The target is the ricin B lectin domain-containing protein from Rhizoctonia solani.

Target sequence: MKNQGSPKDYTYILRYAKEVNGQSCATRAGPDRPIELQPRVPELVDLQGWVVHRRSDDQHYQVLDPTTYSGNQYGLSASCDPGLQESVVLGSKPSEFRFIPEKEKTQYIICLSGPTTGVYKCLDVLNNQLVIQLFPEGHLWDDLPRWYLDPIAGLSVSGSKMY

Starting minibinder, 66 residues: MPEEERPLSPEQVLSTFIELQRQYAKLIARLIREGSSREEIEEAARRAIEYAEYLLKRLRRALEEQ

Every structure and outcome here comes from comparing computer predictions of the complex, and none is measured.

## Trial 1: T16I

Carrying T16I, the binder is predicted to attach to the target far less firmly than the starting design. T16, in the binder's first helix, hydrogen-bonds to the backbone of target T117 and rests against target G118. With isoleucine, the binder has no reliable placement, so there are no new contacts to inspect. Glycine lets a helix approach closely, and isoleucine may be too long for that space. The starting design stays.

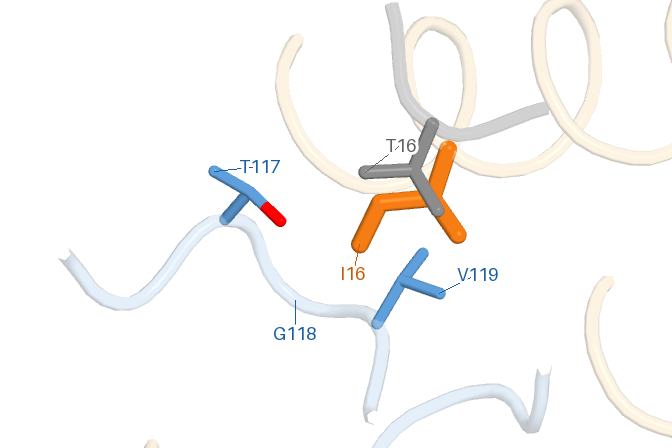
T16I beside target T117, G118 and V119, with the old side chain in gray, the new one in orange and target residues in blue. The close-ups each come from a single predicted structure, whose polar contacts are dashed; only those that persist from model to model count as bonds in the text.

## Trial 2: Q23D

I'd call Q23D a heavy loser for predicted binding, again compared with the start. Q23, in the binder's first helix, hydrogen-bonds to the backbone of target L84 and lies against target L134. The aspartate variant cannot be docked with confidence. Aspartate is one carbon shorter than glutamine, so it plausibly falls short of these partners.

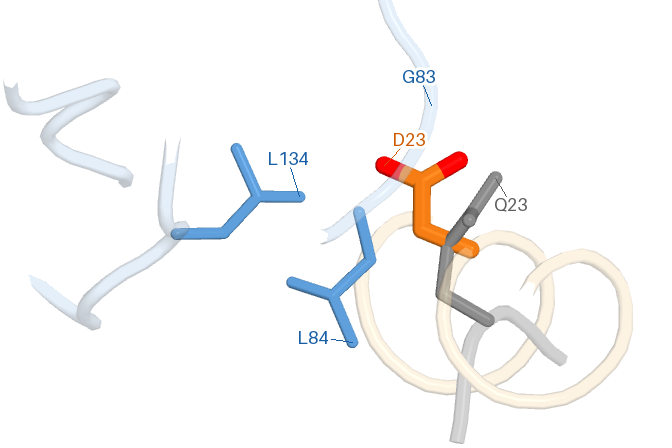
Q23D with target residues G83, L84 and L134.

## Trial 3: E3P

Set against the starting design, E3P is predicted to bind better. E3, in the loop at the binder's N-terminus, only grazes target R98 and Y120, whereas proline settles against target W141. Proline rings often stack well on aromatic side chains, and they also stiffen the backbone, so either property could contribute. The swap is kept, and this variant becomes the best design so far.

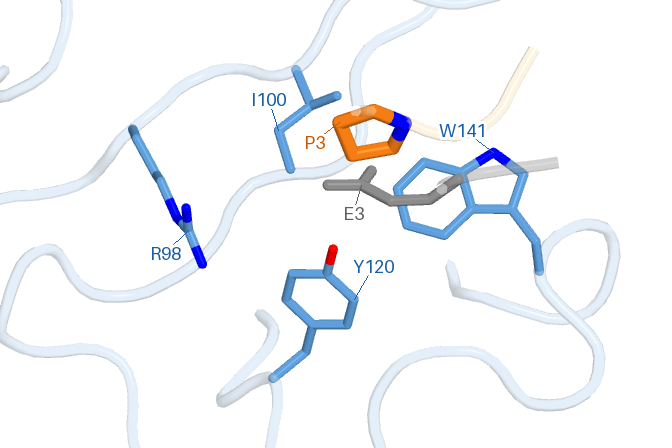
E3P with target residues R98, I100, Y120 and W141.

## Trial 4: L27K

With L27K, the binder is expected to hold the target much less firmly than the best design so far. L27, further along the binder's first helix, leans on target L84 and Q85. Lysine leaves the arrangement of the complex uncertain. A likely reason is that a branched, oily side chain suits the target's leucine better than a flexible one whose charged tip needs water. Leucine stays.

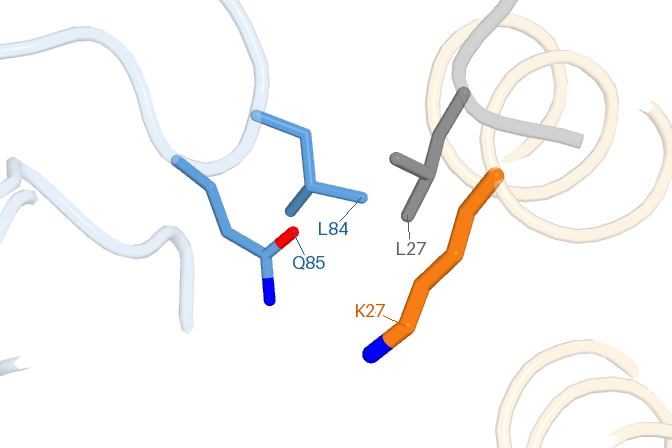
L27K next to target L84 and Q85.

## Trial 5: L55Q

I'd rate L55Q a large loss in modelled binding. L55, in the binder's second helix, only brushes target P136 in the best design so far, yet glutamine yields no dependable binding position. So light a contact hardly explains so large an effect. The leucine may also support the binder's own helix packing, a job that a polar amide would do poorly. The swap is dropped.

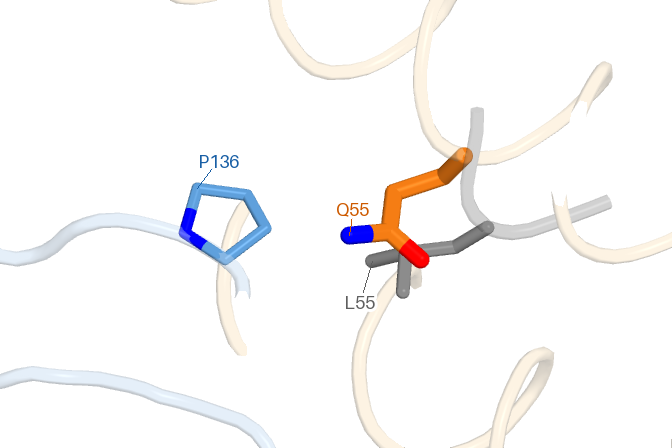
L55Q next to target P136.

## Trial 6: L20M

Compared with the best design so far, L20M comes out far worse in the prediction. L20, in the binder's first helix, nestles against target L134 and P136. Methionine keeps both contacts and also reaches target V119, but the second helix loses two hydrogen bonds: binder E50 to target H139, and binder Y54 to the backbone of target E137. The longer side chain may nudge the binder out of register, which is a reason to look beyond the swapped residue when judging a variant.

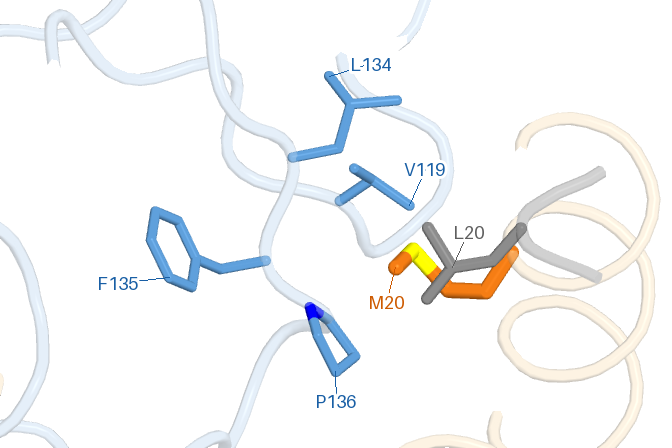
L20M among target V119, L134, F135 and P136.

## Trial 7: L20V

Carrying L20V, the binder is predicted to grip the target far more weakly. Where leucine meets target L134 and P136, valine gives no trustworthy model of the complex, perhaps because it is too short to reach them. Methionine and valine are both hydrophobic, so this position appears to depend on shape as well as oiliness. The binder keeps L20.

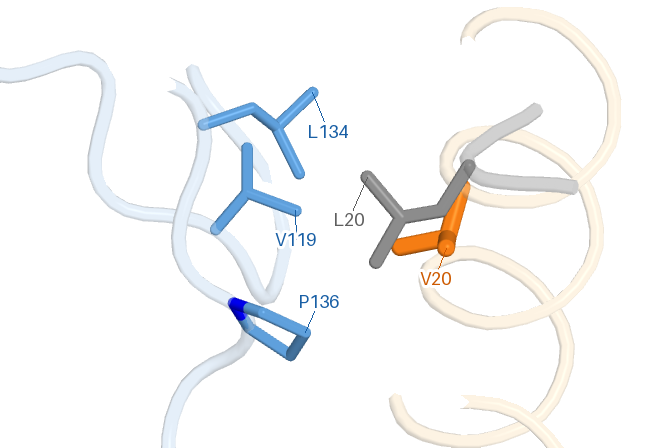
L20V with target residues V119, L134 and P136.

## Trial 8: T16V

I'd call T16V a winner for predicted binding. Valine gives up threonine's hydrogen bond to the backbone of target T117, keeps the contact with target G118 and adds one with target V119. It has nearly the shape of threonine, with a methyl in place of the hydroxyl. Read alongside T16I, this suggests a site that welcomes a nonpolar group but lacks room for one more carbon. T16V joins E3P in the best design so far.

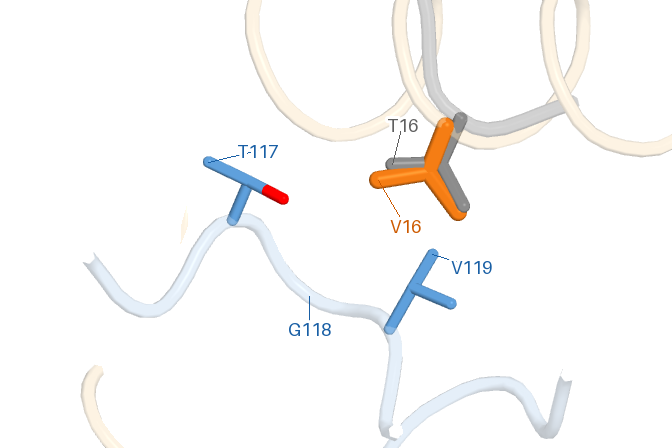
T16V beside target T117, G118 and V119.

## Trial 9: L55V

Against the updated best design so far, L55V is computed to be far worse. Binder L55 now sits against target P136, and with valine the binder finds no convincing seat on the target. Keeping the position nonpolar is evidently not enough. Valine is shorter than leucine and less comfortable in a helix, and either difference could matter.

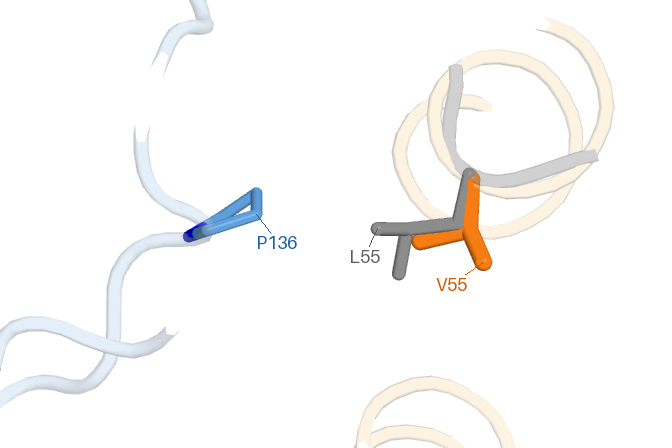
L55V near target P136, with the variant laid onto the earlier design's pose.

## Trial 10: R58L

With R58L, the binder is expected to attach much less firmly. R58, in the binder's second helix, hydrogen-bonds to the backbone of target E137, and the leucine variant cannot be placed reliably. Arginine carries hydrogen-bond donors at the end of a long arm, while leucine's side chain has none, so the swap probably removes a polar anchor. Arginine stays.

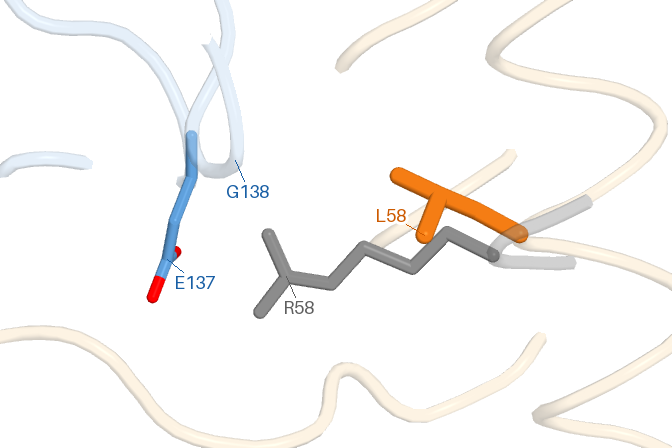
R58L with target residues E137 and G138.

## Trial 11: L55G

I'd count L55G as a major loss for predicted binding. Glycine removes the side chain that meets target P136, and no well-defined complex emerges. It also tends to loosen helices. Since glutamine, valine and glycine all fare badly here, the position seems to need a full-sized nonpolar residue that favors a helix, and the binder retains L55.

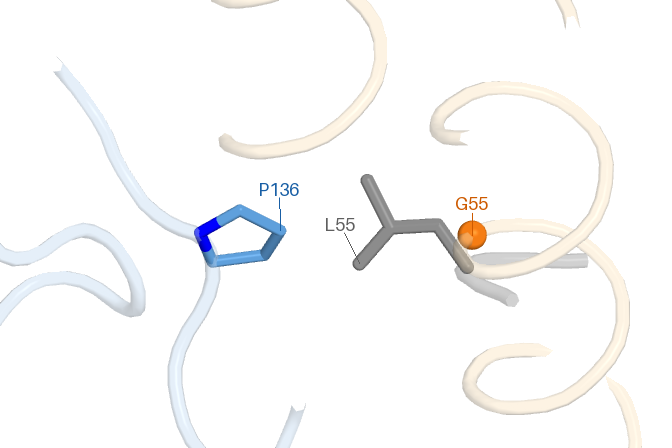
L55G next to target P136.

## Trial 12: L27Y

Relative to the best design so far, L27Y is predicted to be worse, though the drop is smaller than lysine's at this position. Tyrosine lies against target L84 and Q85, just as leucine does, so the contacts alone do not explain the result. Its ring may preserve some nonpolar packing while fitting less neatly. The swap is not kept.

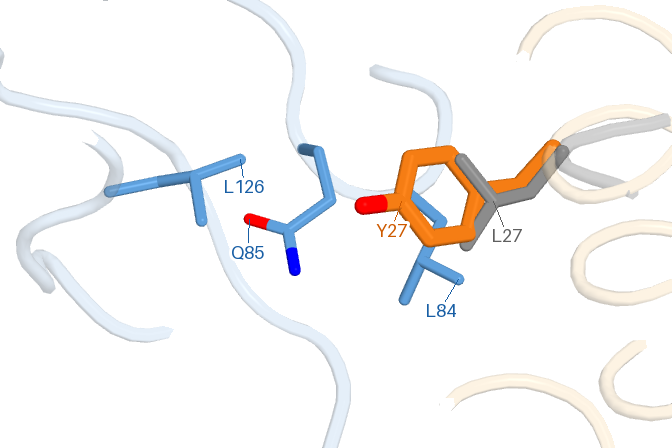
L27Y with target residues L84, Q85 and L126.

## Trial 13: E50Y

Carrying E50Y, the binder is modelled as holding on far less firmly. E50, in the binder's second helix, hydrogen-bonds to target H139. Tyrosine trades that bond for a contact with target L140, and binder Y54 stops packing against target G138. The new hydrophobic contact apparently cannot repay the loss of a polar partner and the disturbance one helical turn away. Glutamate stays.

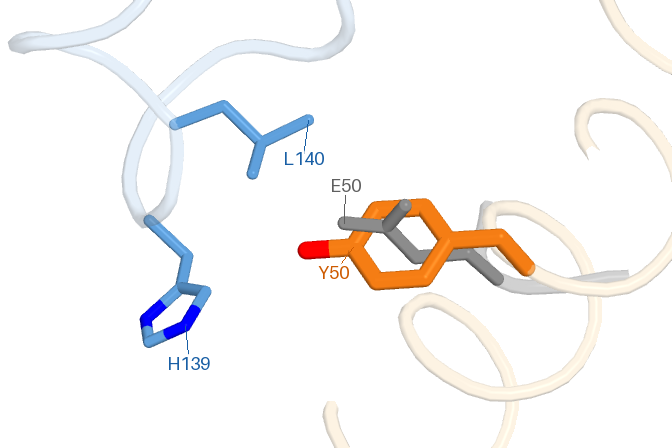
E50Y beside target H139 and L140.

## Trial 14: Q23E

I'd judge Q23E a win for predicted binding. Glutamate retains glutamine's contacts with target G83 and L134 and a hydrogen bond to the backbone of target L84, and it now presses against that leucine too. Elsewhere, binder Q12 comes to touch target T117, and binder E19 forms a salt bridge with target K121, suggesting that the first helix seats more snugly.

Aspartate carries the same charge and fares badly, which points to reach as the difference, although that trial uses an earlier design. Q23E is carried forward with E3P and T16V.

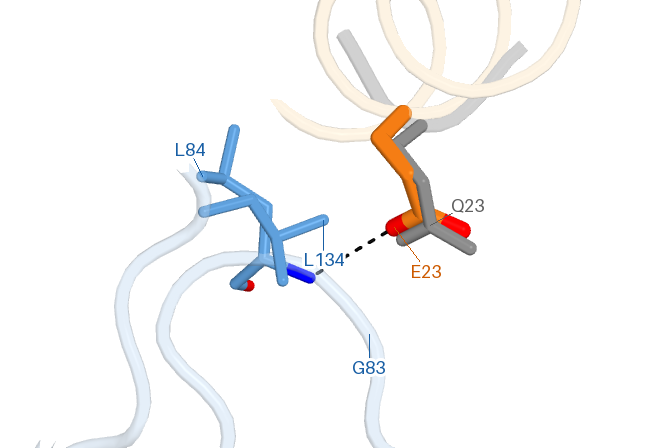
Q23E with target residues G83, L84 and L134.

## Trial 15: K26E

Next to the best design so far, K26E is predicted to be about equivalent. Neither lysine nor glutamate makes a lasting contact with the target from this spot in the binder's first helix, which probably explains why reversing the charge matters so little. The contact between binder Q12 and target T117 disappears at no evident cost. The swap is left out.

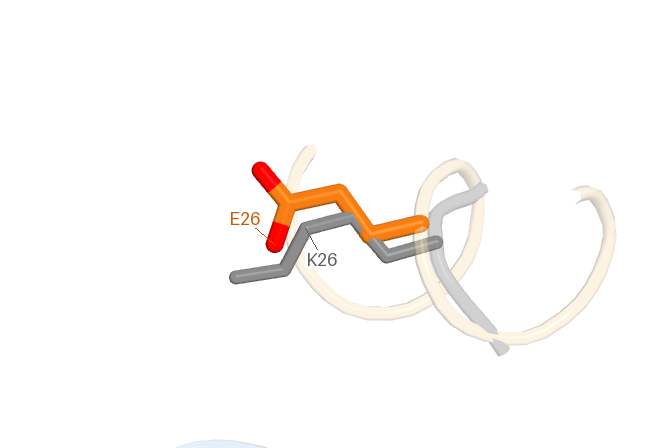
K26E, with no target residue close enough to be drawn.

## Trial 16: Y54Q

With Y54Q, the binder is expected to attach far more weakly. Y54, in the binder's second helix, lies across target P136, G138 and H139 and hydrogen-bonds to the backbone of target E137 and G138. With glutamine, the binder's position on the target is unresolved. An amide can form hydrogen bonds, but it presumably cannot replace a broad ring that covers the loop while holding a hydroxyl in place. Tyrosine stays.

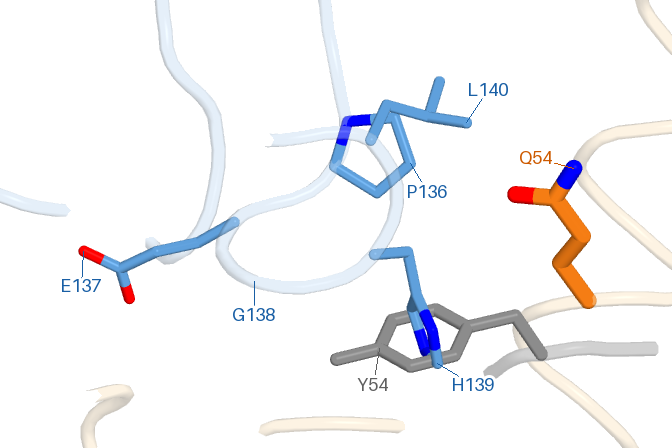
Y54Q along target P136, E137, G138, H139 and L140.

## What this target wants from a binder

The best design overall carries E3P, T16V and Q23E. It is predicted to bind far better than the start, and its interface is modelled with confidence.

Final sequence: MPPEERPLSPEQVLSVFIELQREYAKLIARLIREGSSREEIEEAARRAIEYAEYLLKRLRRALEEQ

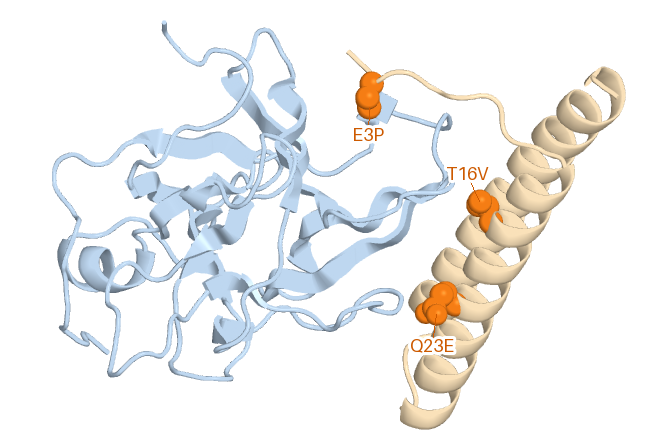
The whole final complex, with the target in pale blue, the binder in pale orange and the side chains that differ from the start as orange spheres.

Along the binder's first helix, the predictions favor closely sized side chains. They prefer valine at 16 against target G118 and V119, leucine at 20 against target L134 and P136, and leucine at 27 against target L84 and Q85. Position 23 does best with glutamate, a polar residue long enough to reach the backbone of target L84. In the binder's N-terminal loop, proline at 3 is favored beside target W141.

On the second helix, the predictions favor keeping the residues that hold the target's stretch from P136 to H139. These are glutamate at 50 and arginine at 58 for hydrogen bonds, and tyrosine at 54 for both packing and backbone hydrogen bonds. Leucine at 55 is also worth keeping, although its direct contact with the target comes and goes. Binder Y24 and Y51 rest against the target as well, but no trial tests them.

The swaps to avoid, by these predictions, are those that misjudge size or give up a polar anchor on the second helix: isoleucine at 16, methionine or valine at 20, aspartate at 23, tyrosine at 50 and leucine at 58. Lysine or tyrosine at 27, glutamine at 54, and smaller or polar residues at 55 are also disfavored. Even a conservative swap can carry a large predicted cost at this interface, while position 26, which makes no steady contact, tolerates a reversal of charge.